Student: Which surface of this Flavobacteriaceae 3-hydroxyacyl-ACP dehydratase does the minibinder cover?

The target is: MKIPITNLADLKKLLPHREPMMMVDSLLDFSEGKATVGFTILKDNLFVANNEFSETGLIEHMAQAAALYTGYKNYADNLPAKEGFIASIKTVSIQHLPKVNAYLKTEVAIVYELMHLTTVKLSIFNGNFEIANAEMNLMLNVS

The starting binder is: MLELSVNFNVLVPIPIAGLIVDAYLKKKDDEGLERIEEIAKKAFPDYSSVRVWDEDGELHVELER

Predicted complex (target, then binder):
């Protein structure tokens, strides 16, 4: 499976989430401790109202972007996709809600991992502008 | 412009955490906190009680067996 990954069938191998709860649509770049995740906001998205993607949608997208990083890492090790869990959201800062058809690029950075707890930093970009960021404590590799 | 923190004392599946955050953001009063309590009770039926409160923009959800 070659990056960039934009095929829905391939993404489903990396994540346990399914329609209508998928809030990522591509893995654009991957290296150890970092990934770039793409997402185009479609009109029929669960978190769209009045042509806007909600705060909850952005938070869910960020959590799923972190899960996609782990999903690809697991796939490379011949491991299945696993359900991700949130222990806490340490910070979320949302500056702007994107509209339908916006193309988001989200940077995932692993800050540290300890005993299956993963601390991640996430930054969502629309074009060259950061519209949201977060730090989350997740459990992404529970077996 | 939103700034938010959420703290759970248990591991919460990502979709369930999304529902809790959504309820919190829609109504930051006693009705919103009651809705979060209902979501948590349904998602974690093996726990005997749920305690939900907001402190300085930080949402806390605690479950006890």
């Amino acid at each position: 499976m070659k990056i960039p990954i934009t095929n829905l069938a391939d993404l489903k191998k990396l994540l346990p989430h399914r329609e209508p709860m998928m809030m990522v649509d591509s893995l654009l770049d991957f290296s150890e401790g970092k990934a770039t995740v793409g997402f185009t906001i479609l009109k029929d998205n669960l978190f769209v109202a009045n042509n806007e993607f909600s705060e909850t949608g952005l938070i869910e997208h960020m959590a799923q972007a972190a899960a996609l990083y782990t999903g690809y890492k697991n796939y490379a090790d011949n491991l299945p996709a696993k359900e991700g869990f949130i222990a806490s959201i340490k910070t979320v800062s949302i500056q702007h809600l994107p509209k339908v058809n916006a193309y988001l690029k989200t940077e995932v950075a692993i800050v540290y991992e300890l005993m299956h707890l993963t601390t991640v930093k996430l930054s969502i970009f629309n074009g060259n502008f950061e519209i949201a960021n977060a730090e989350m404590n997740l459990m992404l590799n529970v077996s | 412009m939103l700034e938010l923190s959420v703290n759970f004392n248990v591991l919460v599946p990502i979709p369930i955490a999304g529902l809790i955050v959504d309820a919190y953001l829609k109504k930051k009063d006693d009705e919103g906190l009651e809705r979060i309590e209902e979501i948590a009770k349904k998602a974690f039926p093996d726990y005997s009680s749920v305690r939900v409160w907001d402190e300085d923009g930080e949402l806390h959800v605690e479950l006890e067996r």

Tutor: It covers an exposed strand, roughly target F85 to I94, and the neighbouring helix and loops. All the structures and binding outcomes here are computed, not measured.

Student: What happens with P13W+I14Y+G18S in the binder?

Tutor: Predicted affinity falls. Binder P13 rests on target F85, and helix residue I14 fits among target A63, G84, F85 and I86. The mutant has no reliable pose, perhaps because larger side chains crowd this spot.

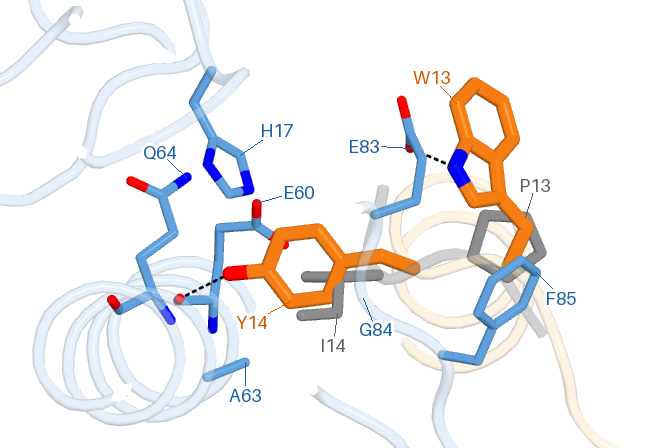
I14Y and P13W near target A63, G84 and F85, with old side chains gray, new ones orange and target residues blue. Dashes in these pictures mark polar contacts in a single prediction; the text goes by what most predictions agree on, which may be fewer bonds.

Student: And L4M+V6I+I14L?

Tutor: Computed binding is about level, so the start remains the current lead. Binder M4 adds packing on target V92 and I6 keeps valine's contacts, while L14 loses target A63 and F85. Gains and losses may cancel.

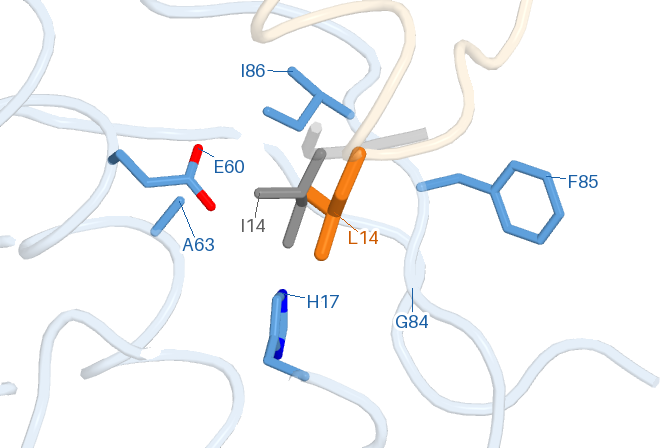
I14L beside target A63, G84, F85 and I86.

Student: How about M1H+L2Y+V6Y?

Tutor: The modelled interaction gets weaker. Originally, binder M1 touches target Q95, while strand residues L2 and V6 pair with target I94 and I89. No convincing pose remains, possibly because tyrosines are too bulky here.

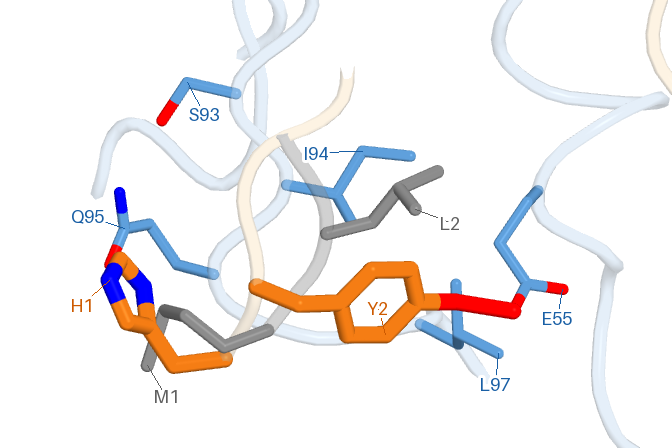
L2Y and M1H near target E55, I94 and Q95.

Student: What does M1S+V12I+D22K do?

Tutor: Predicted affinity hardly moves, and the edits are dropped. Binder S1 only grazes target Q95, and I12 retains the backbone bond to target I86. K22 lies against target T56 without aspartate's hydrogen bond, suggesting that bond is dispensable.

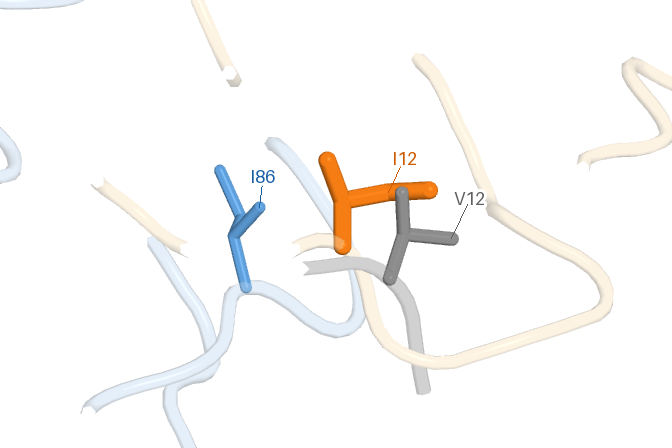
V12I beside target I86.

Student: And F8L alone?

Tutor: It is inferior by the score. Binder F8, on a strand, covers target I86 and A87 and bonds to A87's backbone. With leucine the pose is uncertain, so the broad, flat ring probably matters.

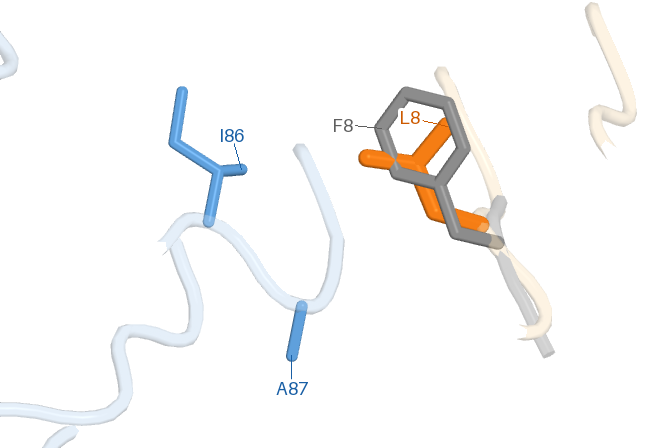
F8L beside target I86 and A87.

Student: What about S5P+F8Y+V10D?

Tutor: Computed binding goes down, with no dependable pose. Binder S5 had bonded to target K90's backbone, and proline has no hydrogen-bond donor. F8Y and V10D also bring polar groups near hydrophobic target I86. Any of these could be responsible.

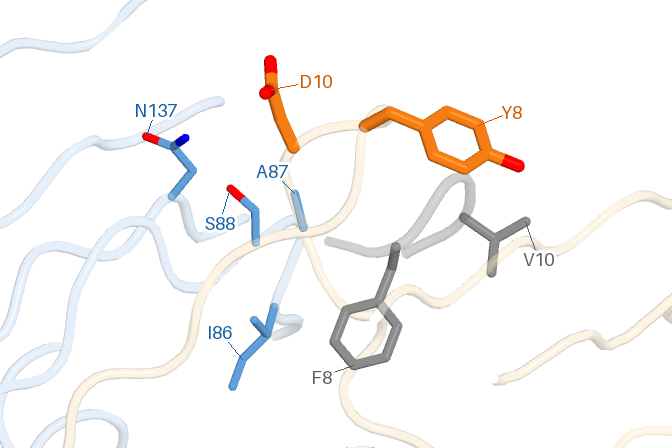
F8Y and V10D, laid onto the earlier design's pose, near target I86, A87 and S88.

Student: And V6I by itself?

Tutor: Predicted affinity rises, making this the current lead. Binder I6 keeps the backbone bond to target I89 but loses its packing there, while binder F8 gains target S88 and I89, and binder E3 reaches target S93. Isoleucine suits strands and may settle its neighbours.

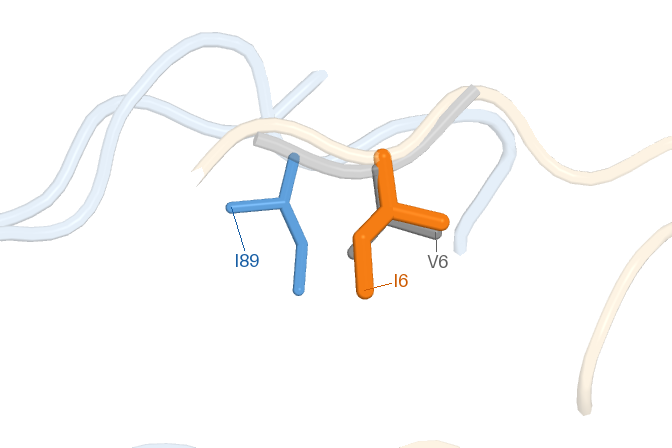
V6I beside target I89.

Student: What comes of V12I+A17I+A43Q?

Tutor: The modelled interaction gets stronger, and all three carry forward. Binder I12 keeps its backbone bond, and helix residue I17 adds packing on target E60 to that on I86. On the second helix, Q43 bonds to the backbone of target R18 and E19, where alanine bonded only to R18. The longer side chains plausibly bridge gaps, though none is isolated.

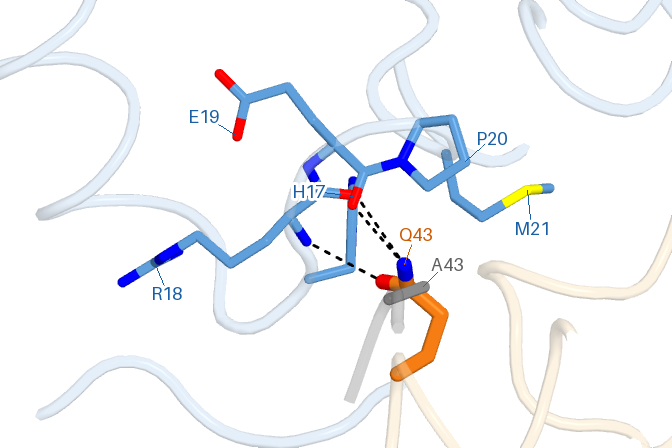
A43Q beside target R18, E19 and M21.

Student: And I16L+K42Q+F44Y?

Tutor: This mutant is superior by the score and becomes the current lead. Binder loop residue F44 only brushes target E83, whereas Y44 packs and hydrogen-bonds there, as a hydroxyl suits a carboxylate. That may contribute, since binder L16 stays marginal and Q42 makes no lasting contact.

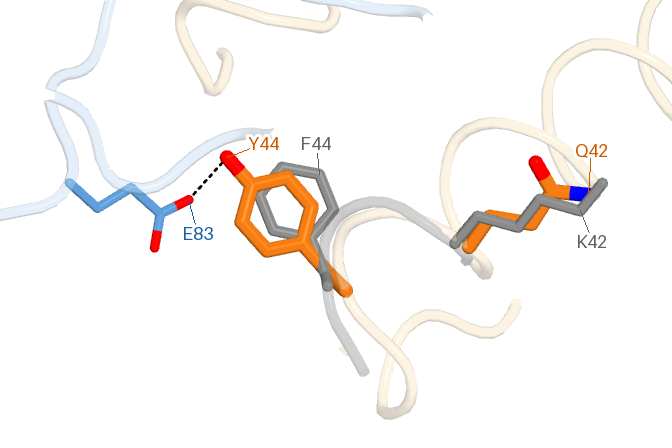
F44Y and K42Q, with target E83.

Student: What about V10N+L59I?

Tutor: Computed binding goes up, so both stay. Binder loop position 10 gives up a faint touch on target I86, and binder strand position 59 has no stable contact either way. The contacts do not explain the gain.

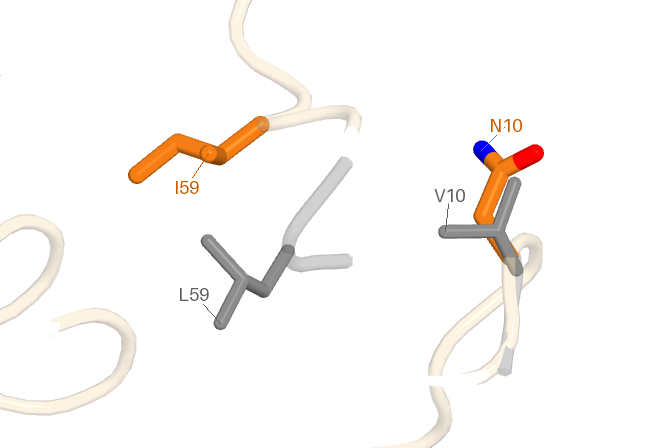
V10N and L59I, with no target residue close enough to draw.

Student: How does I14E+R35F+E58D fare?

Tutor: Predicted affinity falls. Binder E14 keeps the backbone bond to target G84 but loses target A63 and Q64. Binder F35 just grazes target L46, and D58 stays off the interface. Bonds to target E19 and from binder Y44 to target E83 disappear, though binder Y47 picks up E83.

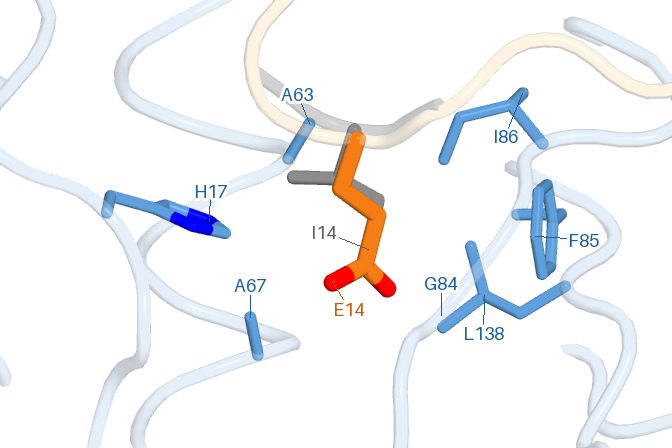
I14E among target A67, G84, F85 and I86.

Student: And I14E alone?

Tutor: The modelled interaction gets much weaker, with no reliable pose. Binder I14 fills a largely nonpolar pocket lined by target A63, A67, F85 and I86, where burying a charge is probably costly. Why the preceding mutant suffers less is unclear.

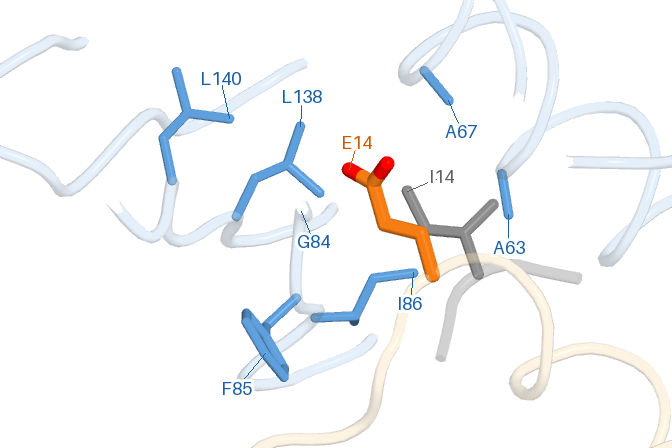
I14E near target A63, A67, F85 and I86.

Student: What about L19W+L25S+Q43H?

Tutor: Computed binding goes down sharply, and the pose becomes uncertain. In the current lead, binder helix residue L19 sits against target M21 and F47, L25 skims target T56, and Q43 bonds to the target's loop. Tryptophan may not fit, or histidine may miss glutamine's bonds.

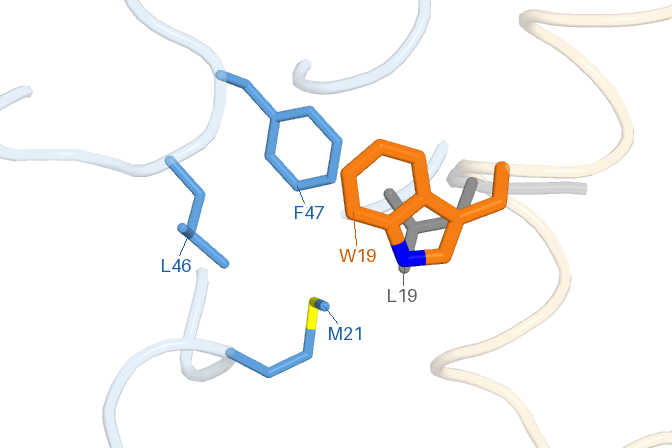
L19W beside target M21, L46 and F47.

Student: And L4F+F8Y+L11F?

Tutor: The mutant is inferior by the score. Binder F4 keeps target I89 but loses its packing and backbone bond with target V92. Y8 loses all its lasting contacts, while F11 keeps leucine's partners, target F85, A87 and M139. Disrupted strand pairing seems the likeliest cause.

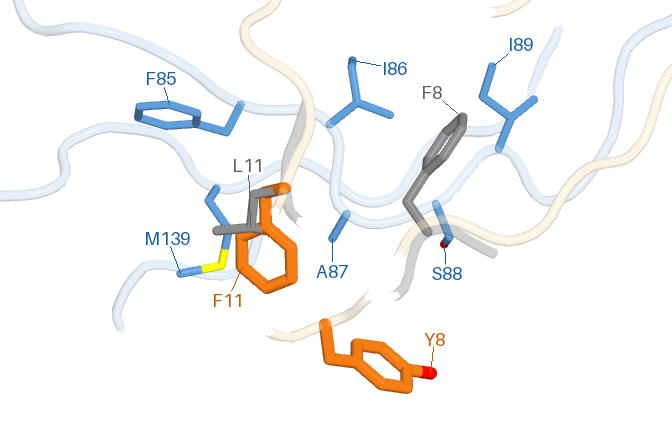
L11F and F8Y near target F85, A87 and M139.

Student: What does N9P+E34K+Y44H do?

Tutor: Predicted affinity rises, giving a new current lead. Binder H44 only brushes target E83, but binder Y47 takes over the packing and hydrogen bond, so tyrosine at 44 is not essential. Binder P9 and K34 have no persistent target contact. Proline might stiffen its loop, but the cause is unresolved.

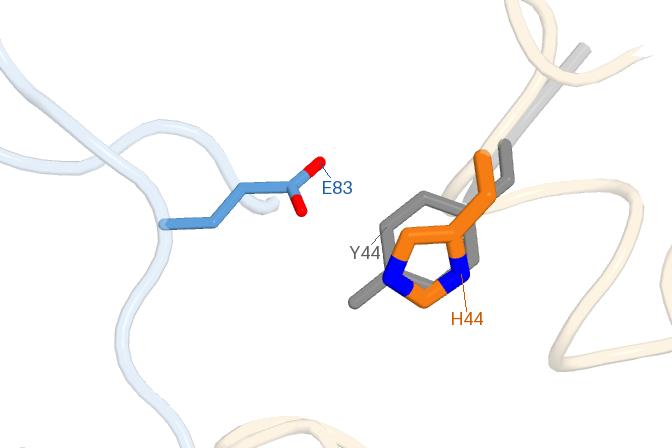
Y44H near target E83.

Student: And I6A+N10A+L16F?

Tutor: The modelled interaction gets far weaker, leaving no trustworthy pose. Binder I6 had paired with target I89, while N10 and L16 only grazed target I86 and E60. Alanine may undermine the strand, or phenylalanine may crowd the helix.

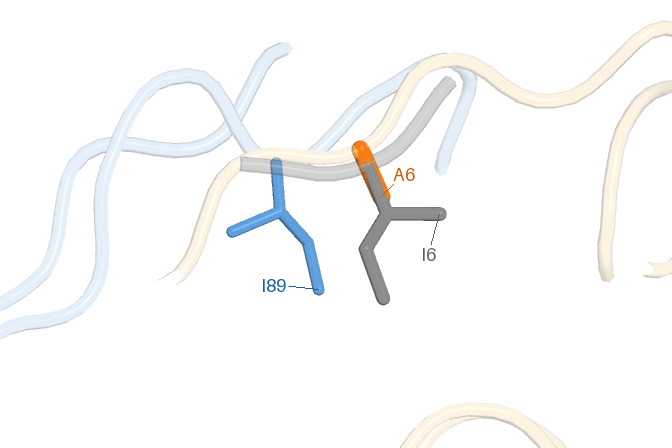
I6A beside target I89.

Student: Which design comes out best overall?

Tutor: The one reached with N9P+E34K+Y44H. It also retains V6I, V10N, V12I, I16L, A17I, K42Q, A43Q and L59I. Its predicted binding is far stronger than the start's, and its modelled interface is confident.

Its sequence is: MLELSINFPNLIPIPLIGLIVDAYLKKKDDEGLKRIEEIAKQQHPDYSSVRVWDEDGEIHVELER

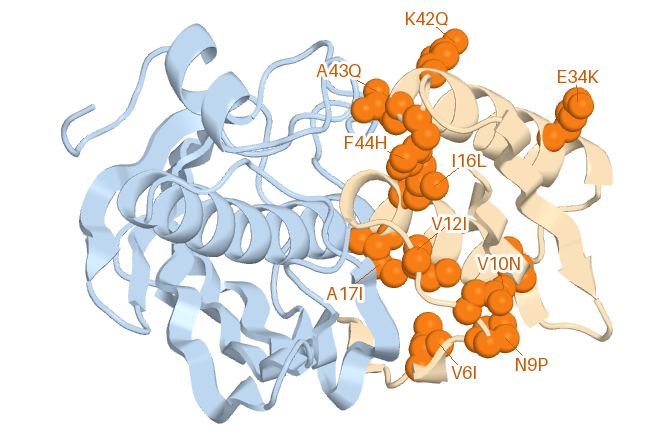
The final complex, with the target pale blue, the binder pale orange and side chains that differ from the start as orange spheres.

Student: So what does this target want from a binder?

Tutor: The predictions favor backbone pairing along the target's exposed strand, through binder L2, L4, I6, F8, I12 and I14. The clearest side-chain preferences are isoleucine over valine at 6, phenylalanine over leucine at 8, and an aliphatic residue rather than glutamate at 14.

Around these, the best design sets hydrophobic binder L11, I17 and L19 against target F85, I86 and M21 respectively. At the rim, binder Q43 bonds to the backbone of target R18 and E19, and a tyrosine meets target E83.

The predictions argue against burying charge at binder position 14. Less certainly, because the edits come in groups, they disfavor aromatics at 2, 4, 6, 13, 14, 16 and 19, tyrosine at 8, proline at 5 and alanine at 6.